Mutating a minibinder against a Siphonobacter FMN reductase-like protein

The target is an NADPH-dependent FMN reductase-like domain-containing protein from Siphonobacter.

Target sequence: MKNTHQILAISGSLRAASVNNQILEKLSTQIPATITWNSYQELKQIPAFNPDLQVLPESVERFRNQLLQADGILICTPEYVFGIPGSLKNLLDWTVGFSSGEWAEKPTALITASTSGEKAHESLQFILNVLGTQISEETSVLISNARKRWNDAAVEQQLTSVLHTLIQHMQKR

Starting minibinder: MKKYKDYTLGEQFEAAIIYNLSKKEVKKQAKREGKPFTDEALYDYLSGLPEDARILGLARFNNLMAQ

Computed backbone of the complex, before any changes:
């Protein structure tokens, strides 16, 4: 019986001052003592996806191991140029074919926080469903005009609700 | 012919897409019929795909079942 659970938190932004990183940092202070927060730190180190290879680069293999160990995934990302940020999409490209189904049925939450974000949010919802994750309307939220709104009380409540629901899904066996 | 791990990452990528979309469709059908999802139903669905998709989809299925 598992007494502790791990969230793997992934920012789609490489900018240190991003609203998305601030959201993740704030949410990391709201987890119960039985949850470990693992912030993914190696997005910059993921090489461009090469489908001709037969062996994963070491940085991709390290992500695979973190994904395998995680009980839940929390993605928080902006929209860049009407889409998923290239670095985040590149990571996902490597992961689709992972041979052990590491994404399958894994509790997953998506926060898209951007000026608009609509296109990135829709695209990521589609990808996460195709990957077979456990994701639903209760664990997906789009925060438009995020720079002005991310600290609004109503938005904070939405974000806390997404995190709480993710944790509930992780704790069901 | 090929062992699954000898496929390129791109071939494994395509196999995973075919498998995942097929599994999603089989789960939808099971829900409409009030039945649980079964691997047998997925196998039957994959076996009915056009040849190129069938080969890759079943390769993924067999790889996952062997684990």

All structures and binding effects described here are computed, and however plausible, none has been measured.

The first candidate puts aspartate in place of Ile17, a residue in the binder's first helix that rests against the target's Val96. It comes out behind the starting design in the prediction, and the modelled complex has no reliable arrangement. A charged carboxylate is costly to pull out of water, and a valine probably offers it nothing in return.

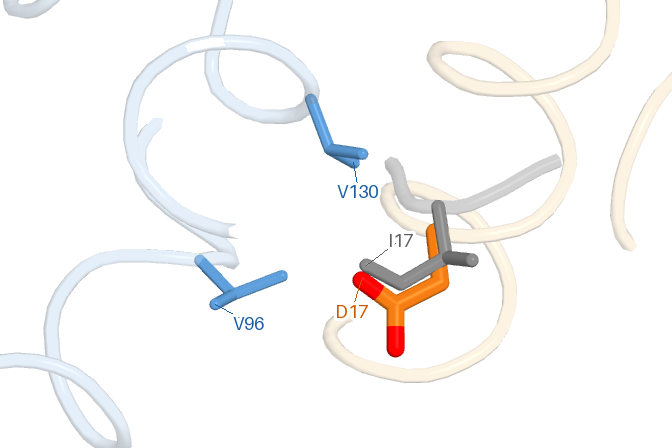
Aspartate in place of Ile17 near the target's Val96 and Val130, with the old side chain gray, the new one orange and target residues blue. Only one of the repeated predictions is pictured each time, with dashes for its possible hydrogen bonds; the text goes by what most predictions agree on, which may be fewer bonds.

One turn along the helix, the binder's Leu21 touches the target's Val130, and this candidate swaps it for methionine. Predicted binding is essentially unchanged, so the starting design remains the running best. Met21 reaches the same valine, suggesting that a flexible nonpolar chain can do the leucine's job.

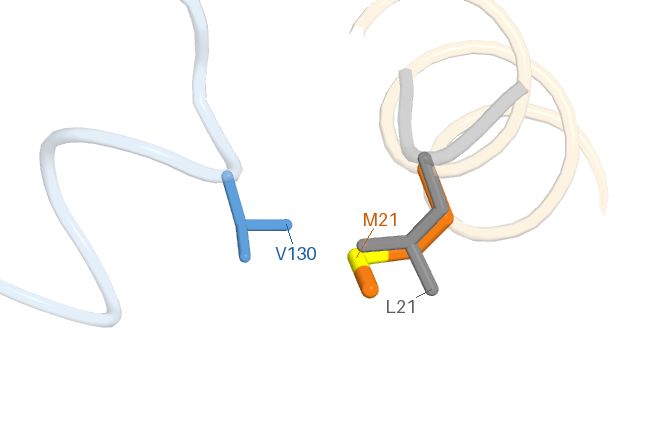
Methionine in place of Leu21, beside the target's Val130.

Next comes histidine in place of Asp6, which sits in the binder's opening loop and hydrogen bonds through its backbone to the target's Gln54. The mutation is predicted to weaken binding, and where the binder sits becomes uncertain. The contacts do not explain this, since histidine has the same backbone atoms. The aspartate may help hold the loop in shape.

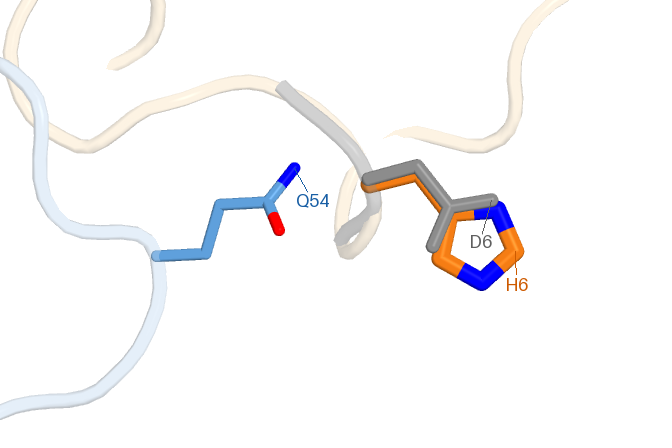
Histidine in place of Asp6, with the target's Gln54.

Another candidate tries valine in place of Leu21, the binder residue lying against the target's Val130. This is expected to reduce affinity, and no dependable complex emerges. Since methionine is tolerated, being nonpolar is evidently not the whole requirement. Valine may be too short, and its branching close to the backbone also suits a helix less well.

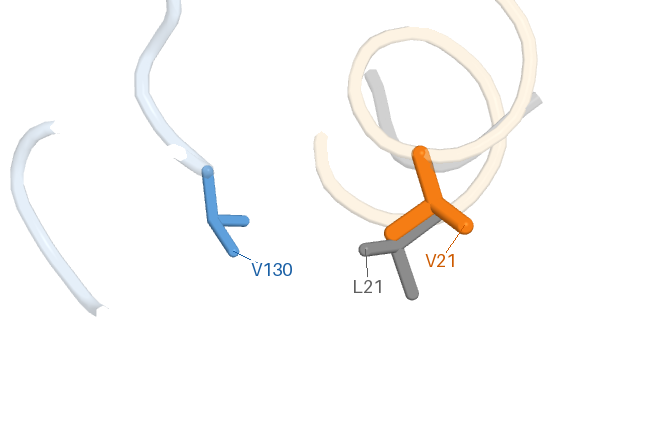
Valine in place of Leu21, beside the target's Val130.

The binder's Asn20, also in the first helix, touches the target's Val130 and hydrogen bonds to its backbone. With alanine in its place, the design falls behind in the prediction and lacks a well-defined binding position. A methyl group cannot make that hydrogen bond, so the loss of the amide is the likely cause.

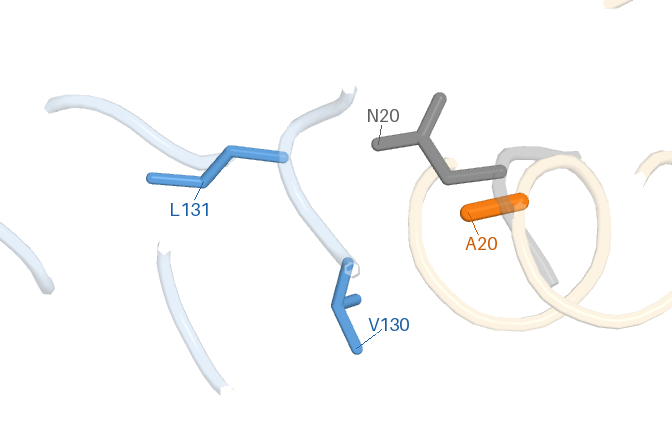
Alanine in place of Asn20, near the target's Val130 and Leu131.

Farther along the helix, serine goes in place of Lys27, which forms a salt bridge with the target's Glu105. The change is predicted to be deleterious, leaving the binder's placement in doubt. Serine is short and uncharged, so it presumably can neither reach the glutamate nor complement its charge.

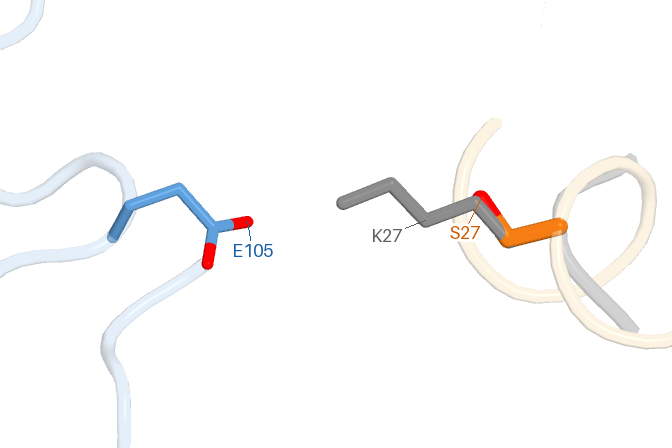
Serine in place of Lys27, with the target's Glu105.

The binder's Ala16 sits against the target's Val96, and the next mutation makes it arginine. The candidate is expected to bind more weakly than the running best, and it has no trustworthy modelled position. A long, charged side chain probably cannot be accommodated where a methyl group meets the target.

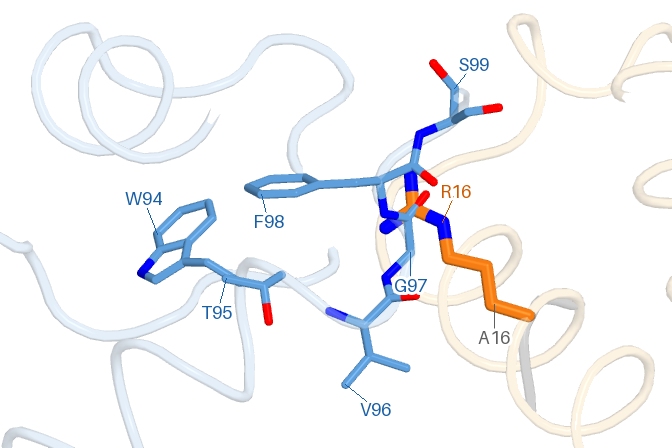
Arginine in place of Ala16, laid onto the earlier design's pose, with the target's Trp94 through Ser99.

Valine in place of Ala16 is a smaller step at the same contact with the target's Val96. It too comes out behind in the prediction, without a convincing complex. With both a charged and a nonpolar replacement faring poorly, the simplest inference is that there is little room here, though valine's weaker preference for helices could contribute.

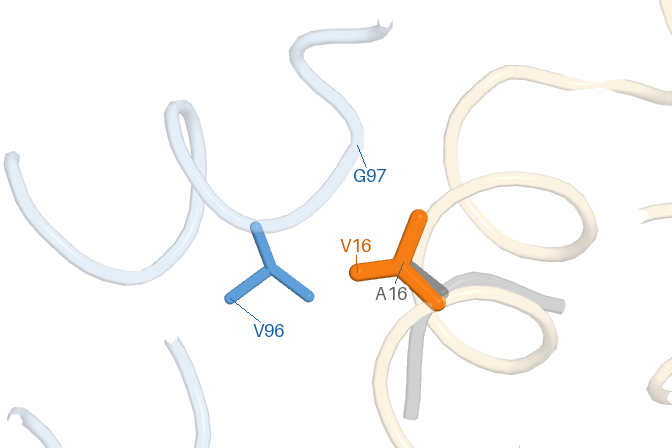
Valine in place of Ala16, near the target's Val96 and Gly97.

Methionine in place of Lys27 keeps a long side chain at the binder position that pairs with the target's Glu105. The mutation is predicted to weaken binding, and the docking is again unreliable. Methionine has much of lysine's reach but, like serine, no charge. Together the two results point to the salt bridge as the feature that matters.

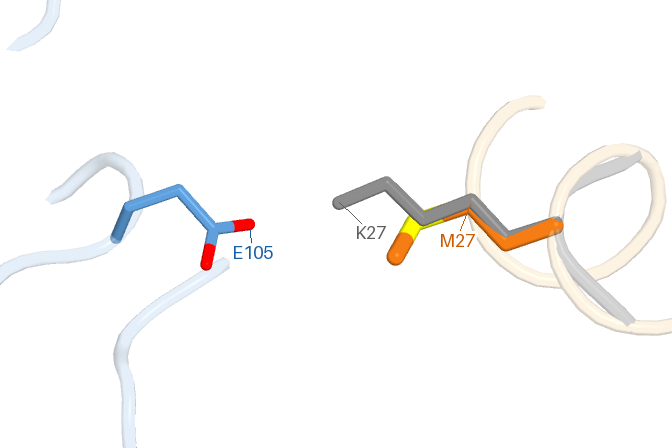
Methionine in place of Lys27, with the target's Glu105.

In the loop just before the binder's first helix, Thr8 touches the target's Asp52. Isoleucine in its place is predicted to strengthen binding by a large margin, and this candidate becomes the running best. Ile8 still lies against Asp52. Elsewhere, the binder's Tyr4 gains a hydrogen bond to the backbone of the target's Gly97, while the binder's Asn20 loses its close packing with Val130 but keeps its hydrogen bond. Isoleucine retains threonine's branched shape with more nonpolar surface, which may seat the loop better, though the contacts alone do not account for so large an effect.

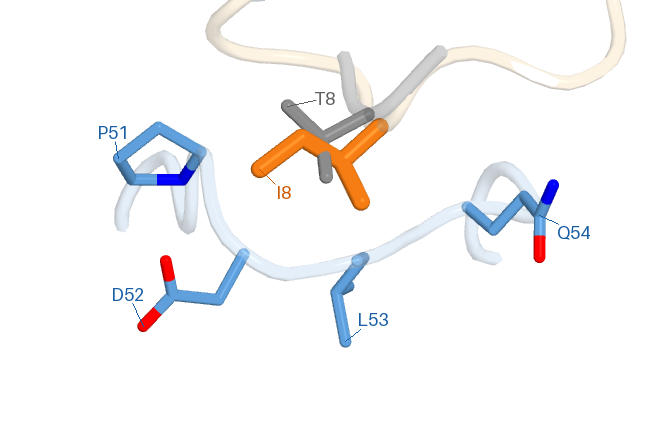
Isoleucine in place of Thr8, beside the target's Pro51, Asp52, Leu53 and Gln54.

With Ile8 carried forward, the next candidate has glutamine in place of Phe13, a first-helix residue in contact with the target's Phe49 and Val96. This is expected to enhance affinity, and it takes over as the running best. Gln13 keeps both contacts and adds a hydrogen bond to the backbone of the target's Asp93. A backbone hydrogen bond between the binder's Leu9 and the target's Pro51, seen in the starting design, also reappears. Glutamine probably suits this spot because its stem can lie along nonpolar neighbors while its amide meets a polar backbone group, which a phenyl ring cannot satisfy.

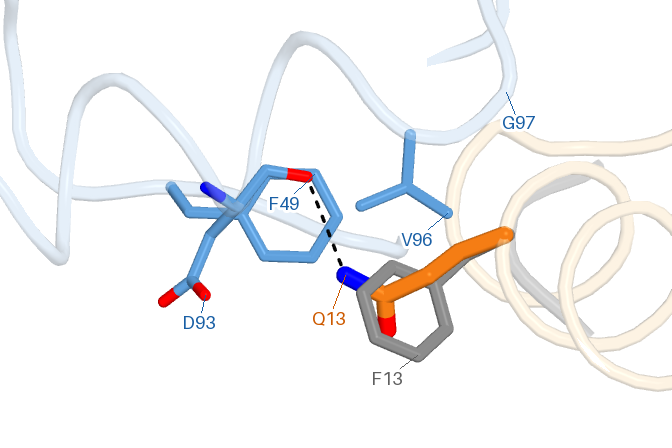
Glutamine in place of Phe13, among the target's Phe49, Asp93, Val96 and Gly97.

On the design carrying Ile8 and Gln13, leucine goes in place of Ile17, which touches the target's Val96. The swap is predicted to be neutral and is not kept. Leu17 makes the same contact. Set beside the aspartate result, this suggests that nonpolar character matters more here than exact branching.

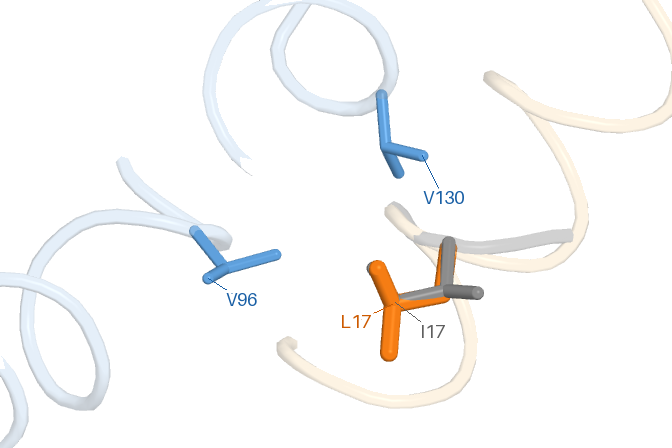
Leucine in place of Ile17, near the target's Val96 and Val130.

Arg32, late in the binder's first helix, has no consistent contact with the target. Lysine in its place comes out level with the running best in the prediction and is set aside. It finds no regular partner either, and it preserves the positive charge, so the target likely sees little difference.

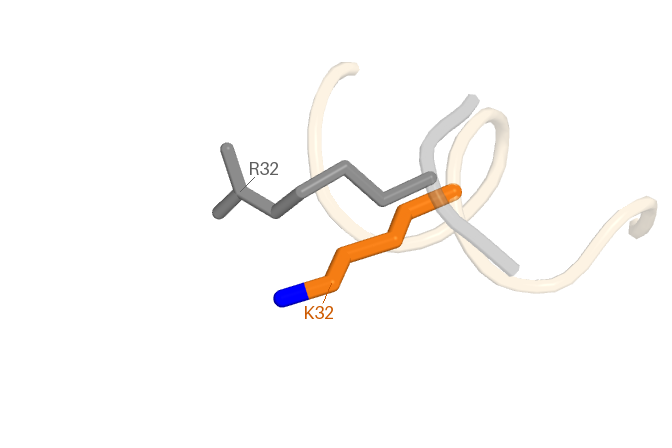
Lysine in place of Arg32, with no target residue close enough to be drawn.

Near the start of that helix, the binder's Gly10 makes a backbone-to-backbone hydrogen bond with the target's Pro51. Asparagine in its place is expected to reduce affinity sharply, and the complex can no longer be modelled with confidence. Having no side chain, glycine lets two backbones approach closely. Asparagine probably crowds the target's loop and prevents that approach.

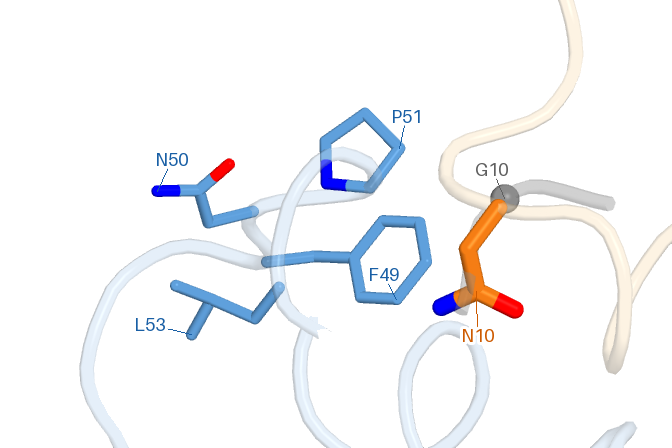
Asparagine in place of Gly10, laid onto the earlier design's pose, with the target's Phe49, Asn50, Pro51 and Leu53.

The neighboring binder residue, Leu9, nestles among the target's Phe49, Pro51, Leu53, Gln54, Leu56 and Trp94, and its backbone hydrogen bonds to those of Pro51 and Leu53. Tyrosine in its place comes out behind in the prediction. Tyr9 keeps the backbone bonds and most of the neighbors, trades its packing against Pro51 for Val55, and adds hydrogen bonds to the backbones of Gln54 and Leu56. The binder's Ile8 also picks up contact with the target's Pro51 and Gln54. These additions do not explain the result, but they show that more contacts need not mean a better design. The larger, more polar ring may fit this mostly nonpolar pocket less comfortably.

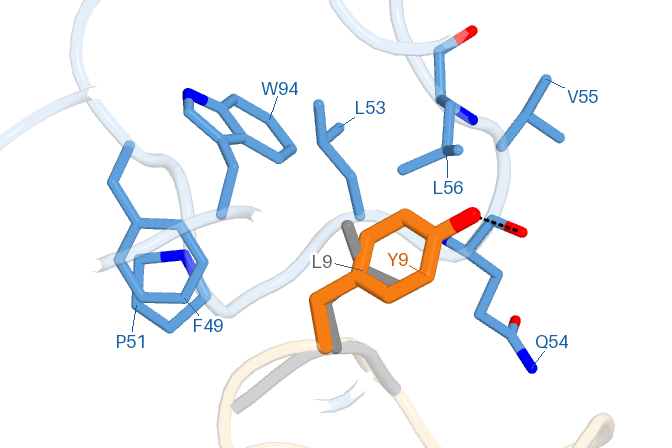
Tyrosine in place of Leu9, among the target's Phe49, Pro51, Leu53, Gln54, Val55, Leu56 and Trp94.

Arginine in place of Lys28 alters a residue of the binder's first helix that makes no lasting contact with the target. Predicted affinity stays about the same, as does the choice of running best. Arg28 also stays clear of the target, so exchanging one positive side chain for another probably matters little.

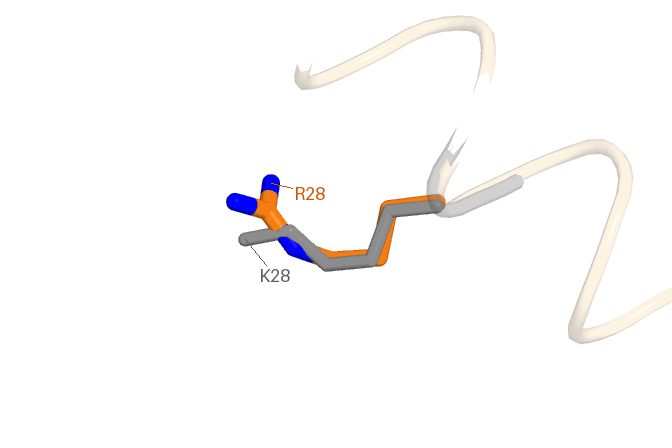
Arginine in place of Lys28, with no target residue near enough to show.

In the binder's second helix, glutamate goes in place of Asp39, which does not regularly touch the target. The mutation is predicted to be neutral and is not carried forward. Glu39 has the same charge, and its extra length brings no stable contact.

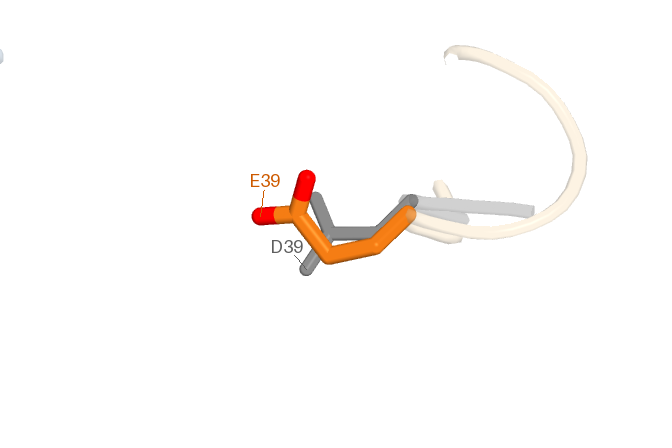
Glutamate in place of Asp39, with no target residue within drawing range.

Alanine in place of Glu33 removes a negative charge from the binder's first helix, at a position with no regular target partner. The candidate neither gains nor loses appreciably in the prediction, and the running best stands. Ala33 has no partner either, suggesting that this charge contributes little to the interface.

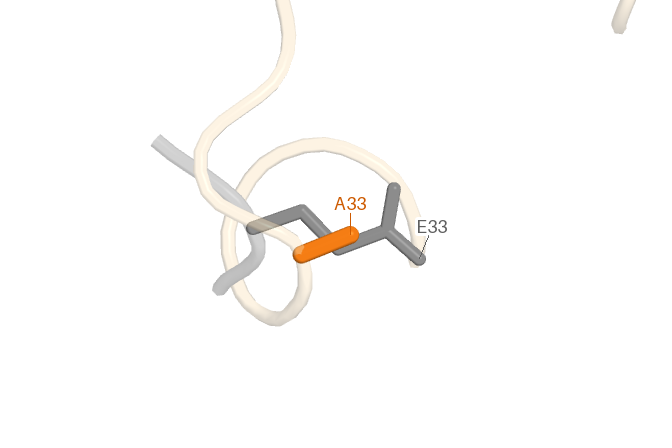
Alanine in place of Glu33, with no target residue close enough to appear.

The best design overall carries isoleucine in place of Thr8 and glutamine in place of Phe13. It comes out far ahead of the starting design in the prediction, with a confidently modelled interface.

Final sequence: MKKYKDYILGEQQEAAIIYNLSKKEVKKQAKREGKPFTDEALYDYLSGLPEDARILGLARFNNLMAQ

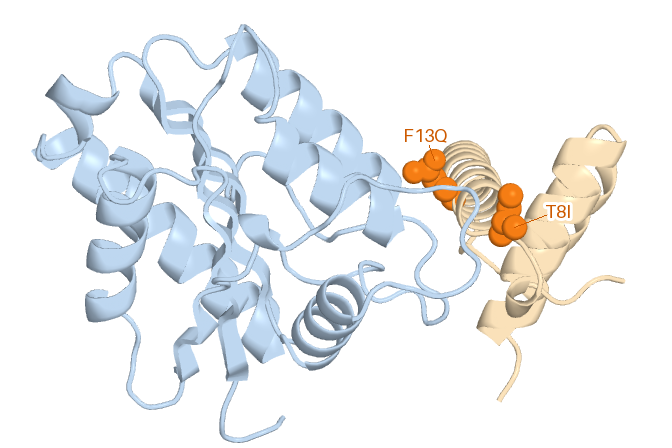
The whole final complex, with the target pale blue, the binder pale orange and the side chains that differ from the start as orange spheres.

The predictions favor a binder that fits closely against the target's loop from Phe49 to Leu56. That means isoleucine over threonine at binder position 8, leucine over tyrosine at 9 in the pocket that includes the target's Trp94, and glycine at 10 for the close approach to Pro51. Aspartate at 6 is preferred to histidine, for reasons that remain unclear.

Around the target's Val96, they favor glutamine at binder position 13 to bond with the Asp93 backbone, a small alanine at 16, and isoleucine or leucine at 17. The target's Val130 is best met by asparagine at 20 for its backbone and leucine or methionine at 21 for its side chain, while Glu105 calls for lysine's positive charge at 27. The binder's Tyr4, Arg60, Asn63 and Leu64 also engage the target's loop from Gly97 to Ser100 in the final model, though none was mutated.

The changes the predictions disfavor are added bulk at binder positions 9, 10 and 16, a negative charge at 17, a short branched side chain at 21, and removal of the hydrogen-bonding group at 20 or the charge at 27. The mutations tried at 28, 32, 33 and 39, away from the interface, make little predicted difference.